Q: The target is a Rap1a immunity protein domain-containing protein from Comamonadaceae, with this sequence: MKLMFTIASAALLSAASLSFAAEPARFSKDEKALQKAVSDTEMCFHLAGEFNGDGSARDKEINRMQRKHCNKAGQQLLQKAYRANPQDARLYPAVLMLNSLTTEFLPKAEVARLCAASKTELVCP

The starting binder is this nanobody: QLQLVESGGGLVQAGGSMRLSCAASRNIIDYAVGWHRQAPGKQRELVAKIMRALTFYADSVKGRFTISRDNTKNTVYLQMNSLKVEDTAVYYCAAQDLDDYDQYWGQGTQVTVSS

Here is the predicted structure of the unmutated complex.
Amino acid sequence: MKLMFTIASAALLSAASLSFAAEPARFSKDEKALQKAVSDTEMCFHLAGEFNGDGSARDKEINRMQRKHCNKAGQQLLQKAYRANPQDARLYPAVLMLNSLTTEFLPKAEVARLCAASKTELVCP
Amino acid sequence: QLQLVESGGGLVQAGGSMRLSCAASRNIIDYAVGWHRQAPGKQRELVAKIMRALTFYADSVKGRFTISRDNTKNTVYLQMNSLKVEDTAVYYCAAQDLDDYDQYWGQGTQVTVSS
Repeated sequence: MKLMFTIASAALLSAASLSFAAEPARFSKDEKALQKAVSDTEMCFHLAGEFNGDGSARDKEINRMQRKHCNKAGQQLLQKAYRANPQDARLYPAVLMLNSLTTEFLPKAEVARLCAASKTELVCP
Repeated sequence: QLQLVESGGGLVQAGGSMRLSCAASRNIIDYAVGWHRQAPGKQRELVAKIMRALTFYADSVKGRFTISRDNTKNTVYLQMNSLKVEDTAVYYCAAQDLDDYDQYWGQGTQVTVSS
């Protein structure tokens, strides 16, 4: 009996080692609008200033994606969701980016807290 | 219309340092401001950007270049340390208005790194 439990414990450890290193933020089915607001805000941040300045197909694609992802309603939804639950760490990278994309709405101490708790490669002050 | 004027380029020895300045004709707090470079025969590439308190760097310059802003002077800086010959390029200051996506460019400043 103990040998069978030892084998099962080893199998459970193997399954646990398959738990992903990559772990995108998880949103429920009821959170589709929030998930989109997070994704759009992050994309909007990364697109800003990425043009080559030559009017190329790449520059036009960037401008098109900016119009798609730099969505004011989604940004307002994200800000509202953060204010309702400031401990929701899923939102922290997107909220930091939003604070840079818009009129700043976070105190410096709160920016520092989010930066320390975030697992993003953002360069914070 | 926002106008951008770069300065500070020139000749520098490999391993040396140089600071570029980008003077804006008005407040740039509501812009994504970046430094781009174009080496001979290559495409222009973003090397660093600043958006309010957040900065972002290309992998090729991380740890060597620092972008910063002085809002009292409407000026963005690029501090370049540990310069390499492959950093030789024309460096351009660029800004994008985050409300209407209009783009503004400086004339460029040459940086030449000698071995």

Where do they meet?

A: All structures and outcomes here are computed predictions, with no measurement behind them. Numbering runs sequentially along each chain, without an antibody scheme.

The nanobody's CDR2 lies against target helix residues F45, H46, L96, S100 and L101, and alongside the target's C-terminal tail, L122 to P125. CDR3 and nearby framework residues meet a target loop running from A48 to G53, gathering around its F51. Each trial is compared with the parent, the best design so far.

Q: What does L98I in CDR3 do?

A: Predicted affinity decreases sharply, so the starting design remains the parent. Binder L98 rests against target L101, whereas the isoleucine variant cannot be placed reliably. Branching nearer the backbone might disturb CDR3, but the contacts alone don't explain so large a loss.

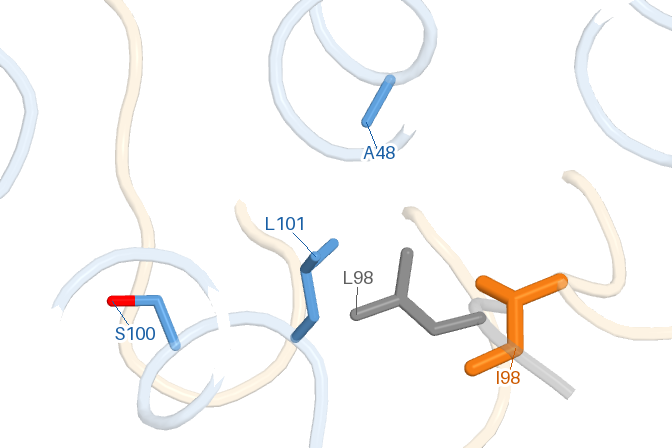
L98I near target A48, S100 and L101, with the old side chain gray, the new one orange and target residues blue. Each close-up shows one of several predicted models, with close polar atoms joined by dashes; the text goes by what most predictions agree on, which may be fewer bonds.

Q: What about F56H in CDR2 together with Q96W in CDR3?

A: Predicted affinity increases, and this becomes the parent. H56 keeps contact with target H46 and adds F45. W96 gives up glutamine's hydrogen bonds to target G49 and Q66 and lies across A48, G49 and F51, where a broad ring plausibly covers the loop better. This trial alone cannot divide the credit.

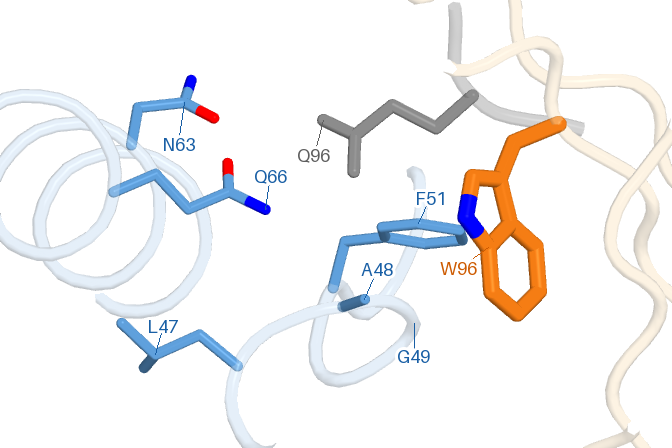
Q96W beside target A48, G49, F51 and Q66.

Q: How does T55A in CDR2 fare?

A: It is predicted to stabilize the complex and is carried forward. Both residues make the same backbone-to-backbone hydrogen bond with target V123. Next door, binder H56 gains a hydrogen bond to target E121, while small contacts elsewhere are lost. Removing threonine may let this stretch settle against the tail.

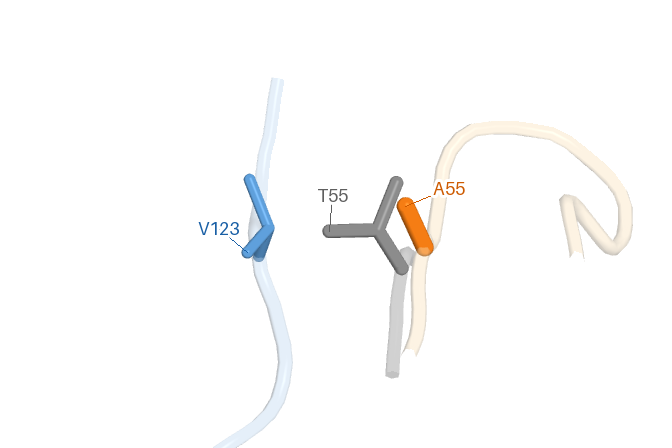
T55A next to target V123.

Q: And L54D, one position earlier?

A: Predicted affinity is much lower, and leucine stays. L54 nestles among target L96, S100 and C124; with aspartate, no dependable binding arrangement emerges. Burying a charge in this largely nonpolar pocket probably costs too much.

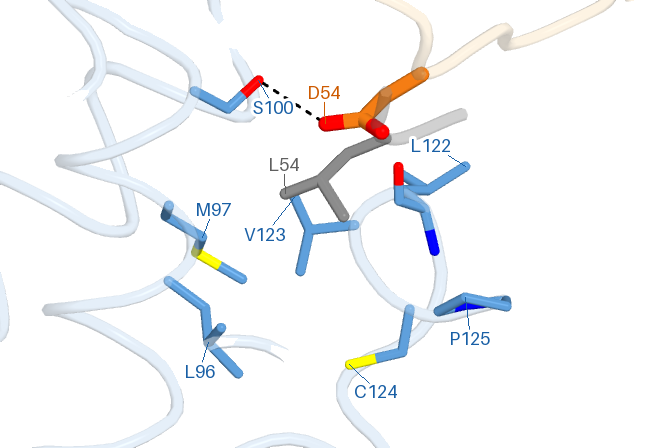
L54D among target L96, S100, L122 and C124.

Q: What happens with Q103F in CDR3?

A: Predicted affinity is about the same, so the parent stands. Glutamine already touches target F51, and phenylalanine adds G49. Neighboring contacts shift both ways, with binder R44 gaining a hydrogen bond to target N52 and binder W105 leaving G53.

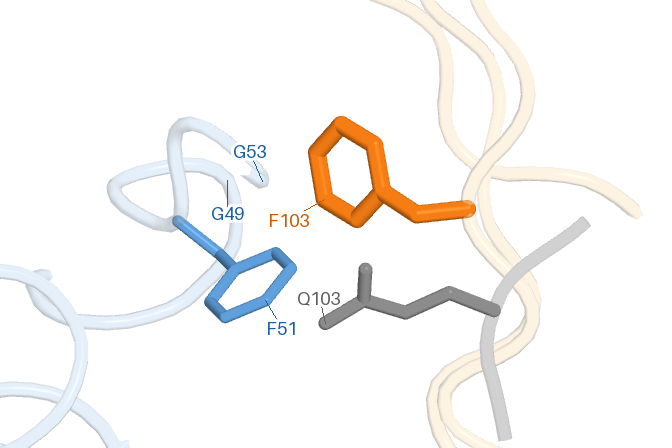
Q103F with target G49, F51 and G53.

Q: What about pairing R52K in CDR2 with A94S in CDR3?

A: The pair leaves predicted affinity essentially unchanged and is not kept. K52 still lies against target S100 and E104, retaining a positive charge near that glutamate, but lacks arginine's hydrogen bond to the T102 backbone. A94 only grazes target F51, and S94 makes no consistent contact, so little seems to be at stake there.

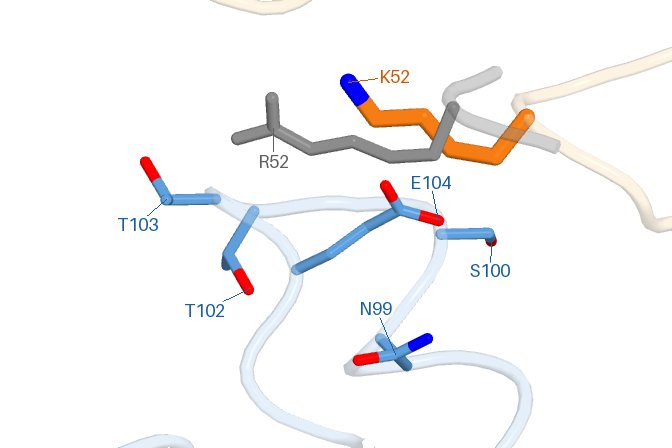
R52K near target S100, T102 and E104.

Q: What does W96V do in CDR3?

A: It is predicted to destabilize the complex greatly, so tryptophan remains. Valine reaches target F51 but loses A48 and G49. Those small residues leave the loop's backbone accessible, and a wide, flat ring can probably cover it as a short, branched side chain cannot.

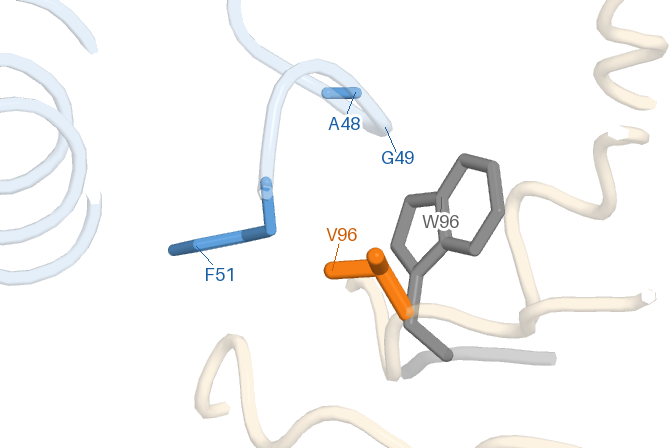
W96V against target A48, G49 and F51.

Q: And A94R, in the same loop?

A: Predicted affinity hardly moves, and alanine stays. Arginine reaches much farther, hydrogen bonding to the backbone of target G49 and F51. However, binder Q103 loses target F51 and binder W105 loses G53. Those losses, and the cost of taking water away from arginine, may cancel the gain.

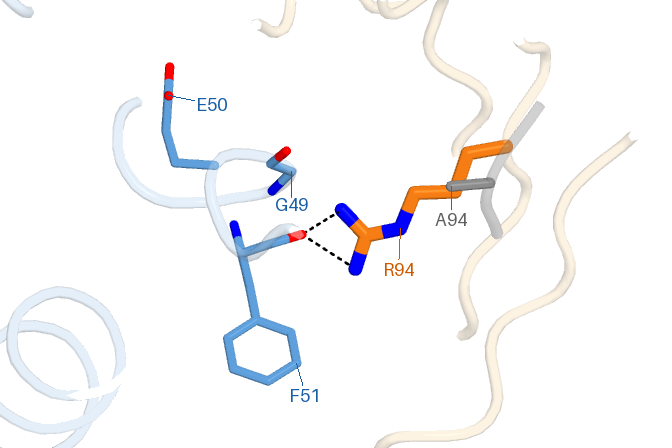
A94R beside target G49, E50 and F51.

Q: How does Q103Y compare with the parent?

A: Predicted affinity is similar, so it is not adopted. Tyrosine keeps the target F51 contact, leans on G49 and hydrogen bonds to its backbone. As with phenylalanine, binder W105 loses target G53, suggesting an exchange of contacts with no net benefit.

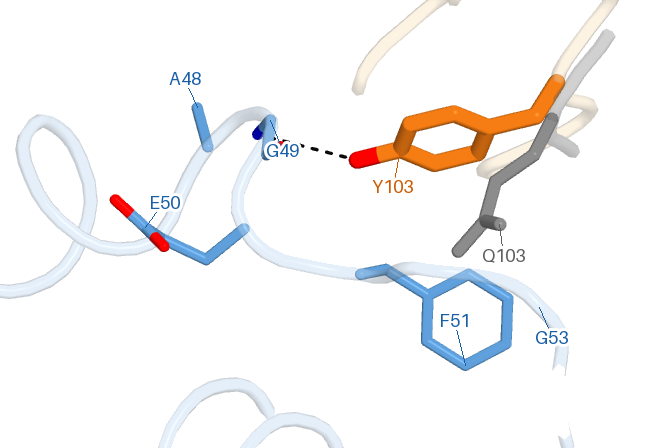
Q103Y near target G49, F51 and G53.

Q: What comes of M51E in CDR2 with Y101F in CDR3?

A: Predicted affinity decreases steeply, and neither is kept. M51 fits between target F45, A48 and L101. Glutamate retains F45 and hydrogen bonds to S100, but loses A48 and L101. F101 keeps tyrosine's contact with target Q66 and adds C70. A charge in methionine's nonpolar niche is the likelier cause, though this trial doesn't isolate it.

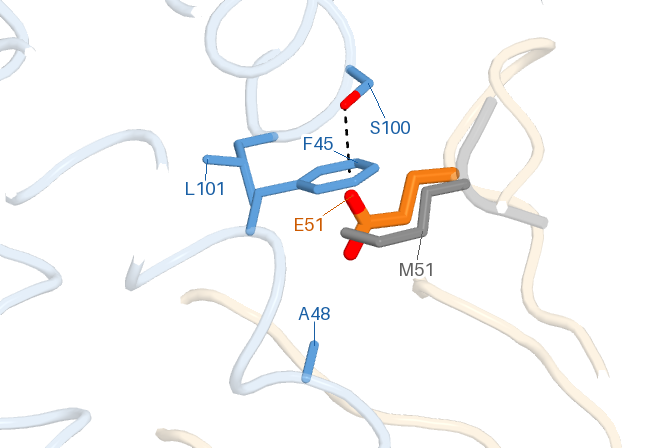
M51E among target F45, A48, S100 and L101.

Q: And M51N by itself?

A: Predicted affinity is lower, so methionine stays. Asparagine also touches target F45 and S100 while losing A48 and L101, and binder K49 loses its hydrogen bond to target A48. Even an uncharged polar group seems a poor replacement for a flexible, hydrophobic side chain here.

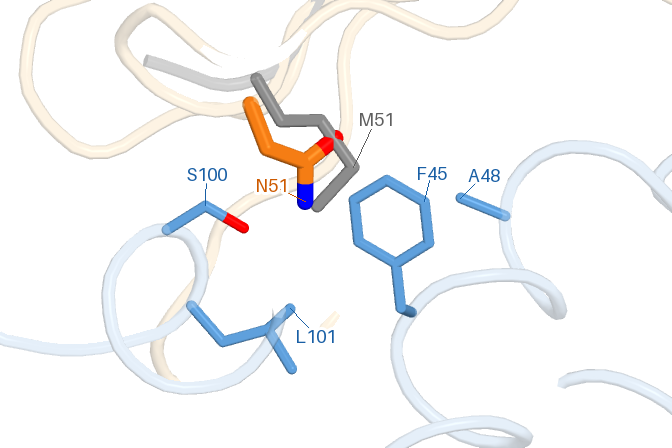
M51N with target F45, A48, S100 and L101.

Q: What about A53W and A55M together in CDR2?

A: There is no appreciable change in predicted affinity, and both alanines remain. W53 touches target P125 just as alanine does. M55 preserves the backbone hydrogen bond with target V123 and adds contact with that residue. Both positions appear to have room for bulk without needing it.

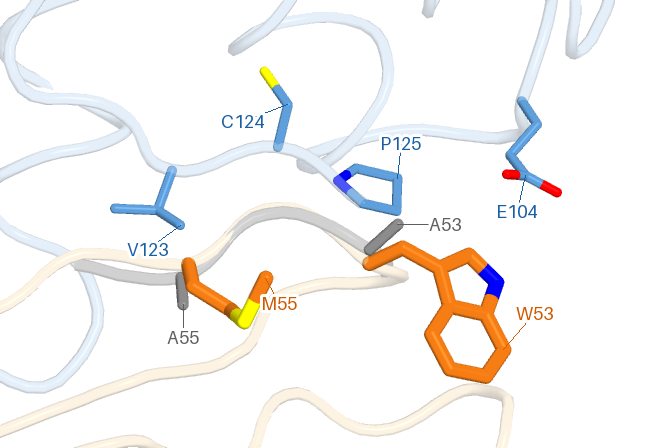
A53W and A55M along target V123, C124 and P125.

Q: What does Y101F do alone?

A: Predicted affinity stays level, and the parent is unchanged. Either ring meets target Q66, so the hydroxyl looks dispensable. This points to M51E as the source of the earlier pair's large loss. The hydrogen bond from binder H56 to target E121 also disappears here, at no evident cost.

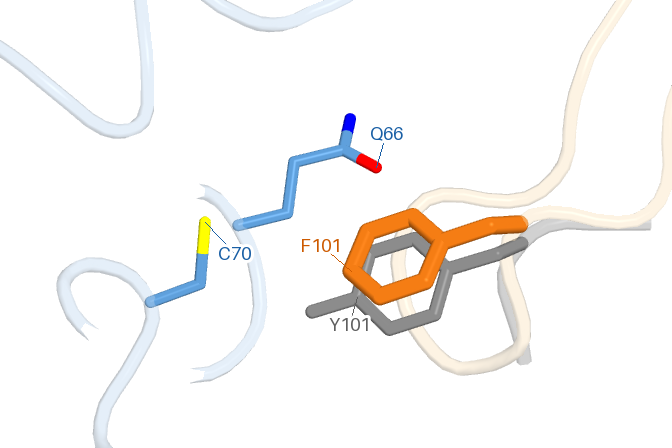
Y101F beside target Q66 and C70.

Q: How does K49H in CDR2 turn out?

A: Predicted affinity is far lower, so lysine is retained. K49 hydrogen bonds to the backbone of target F45 and A48, where a helix gives way to a loop. Histidine still touches F45 but makes neither bond. Carbonyl oxygens exposed at a helix end suit lysine's positive tip, which the shorter, mostly neutral ring probably cannot imitate.

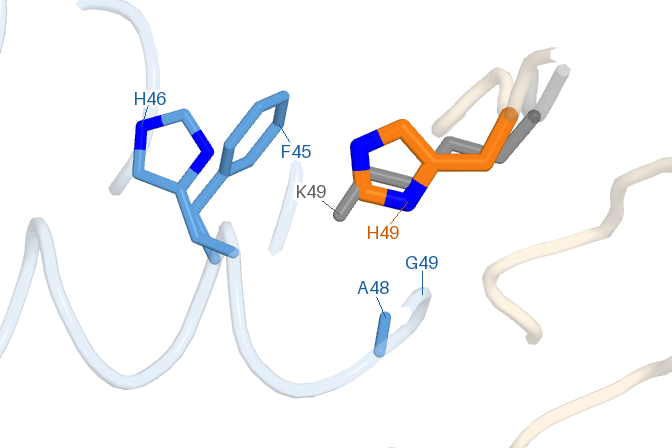
K49H near target F45, H46, A48 and G49.

Q: What about H56F, restoring the starting residue?

A: Predicted affinity is roughly equal, and H56 stays. Phenylalanine keeps target F45 and H46 but loses E121, again suggesting that the E121 hydrogen bond matters little. Since this reversal is harmless in the current parent, Q96W probably supplies most of the gain from the earlier pairing.

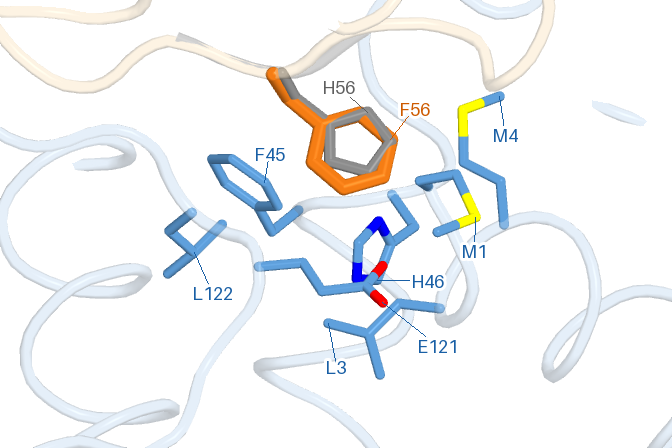
H56F with target F45, H46, E121 and L122.

Q: And A55G beside it?

A: This is neutral for predicted affinity and is not carried forward. The backbone hydrogen bond to target V123 survives without a side chain. With glycine and, in a pair, methionine both matching alanine, threonine's disadvantage may lie in its branching or hydroxyl more than its size.

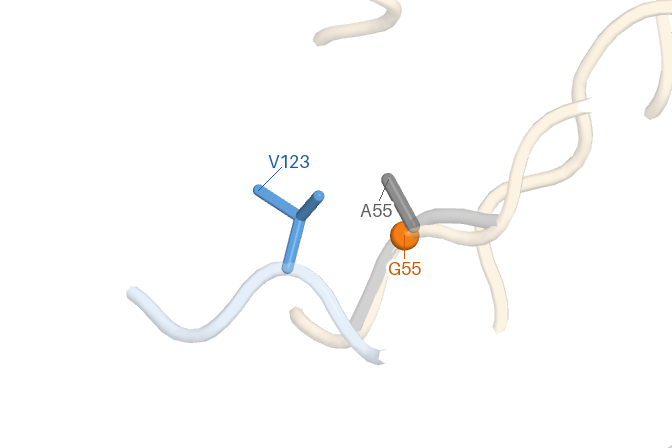
A55G alongside target V123.

Q: What does Q103W bring to CDR3?

A: Predicted affinity is little changed, so glutamine remains. Tryptophan adds target G49 to the F51 contact, while binder W105 again loses target G53. All the aromatic replacements here make this trade, and none comes out ahead.

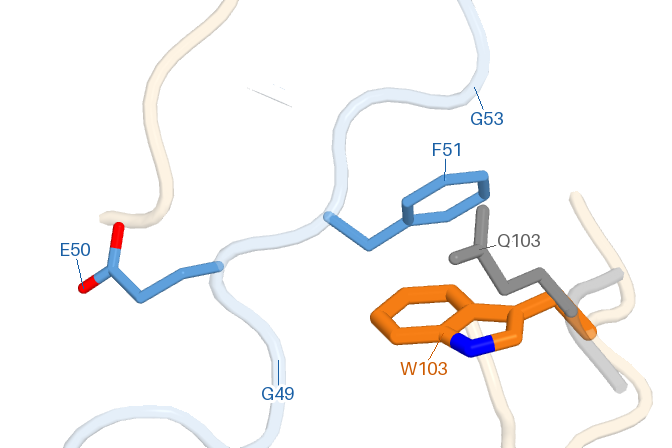
Q103W against target G49, E50, F51 and G53.

Q: What happens with K49S in CDR2?

A: It is predicted to destabilize the complex severely, and lysine stays. The variant has no trustworthy placement on the target, so its contacts can't be read. Serine is presumably too short to replace lysine's bonds to the target F45 and A48 backbone, and it lacks the charge.

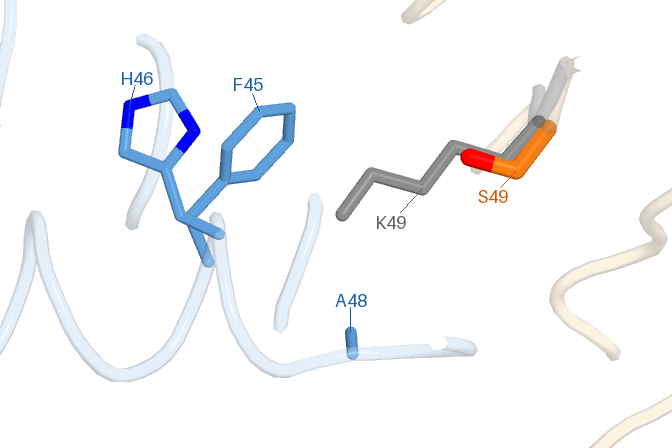
K49S laid onto the parent's pose, near target F45, H46 and A48.

Q: And L54F in CDR2?

A: Predicted affinity is higher, making this the new parent. Phenylalanine keeps leucine's contacts with target L96, S100 and C124 and extends to V111, L122 and P125. Binder M51 also regains target S100. The larger nonpolar ring seems to fill the pocket between helices and tail more fully, consistent with aspartate's poor showing there.

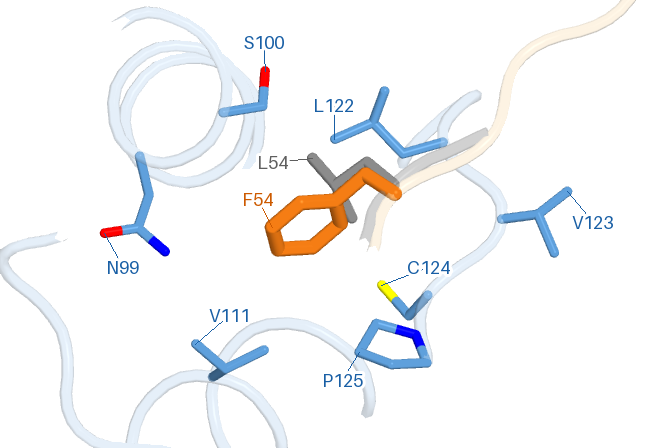
L54F among target S100, V111, L122, C124 and P125.

Q: Which design is best overall?

A: The one carrying L54F, T55A, F56H and Q96W. Its predicted affinity is far higher than the starting design's, and its interface is modelled with confidence.

Its sequence is: QLQLVESGGGLVQAGGSMRLSCAASRNIIDYAVGWHRQAPGKQRELVAKIMRAFAHYADSVKGRFTISRDNTKNTVYLQMNSLKVEDTAVYYCAAWDLDDYDQYWGQGTQVTVSS

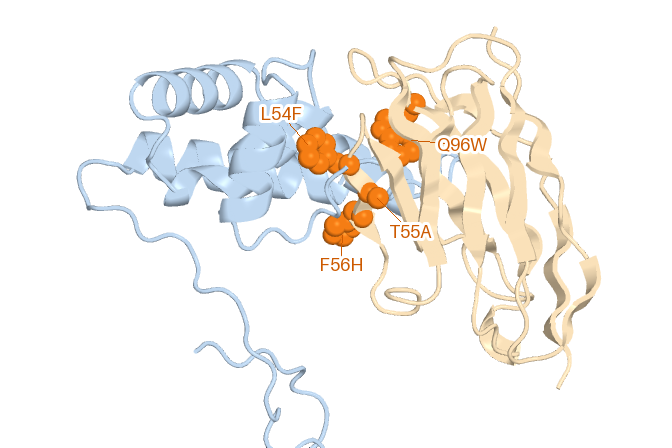
The whole final complex, with the target pale blue, the binder pale orange and side chains that differ from the start as orange spheres.

Q: What does this target want from a binder?

A: The predictions favor well-fitted nonpolar side chains around a precisely placed charge. In CDR2, that means phenylalanine at 54 for the pocket by target L96, V111 and L122, methionine at 51 against target F45, A48 and L101, and lysine at 49 to reach the F45 and A48 backbone. Binder position 55 pairs with target V123 through its backbone, and alanine suffices. In CDR3, they favor tryptophan at 96 across target A48, G49 and F51, with framework W105 also meeting that loop.

They disfavor an acid at binder position 54, polar replacements at 51, shorter residues at 49, threonine at 55, valine at 96 and, for unclear reasons, isoleucine at 98. Positions 52, 53, 56, 94, 101 and 103 tolerate the substitutions tried, but extra bulk or hydrogen bonds there bring no clear predicted gain.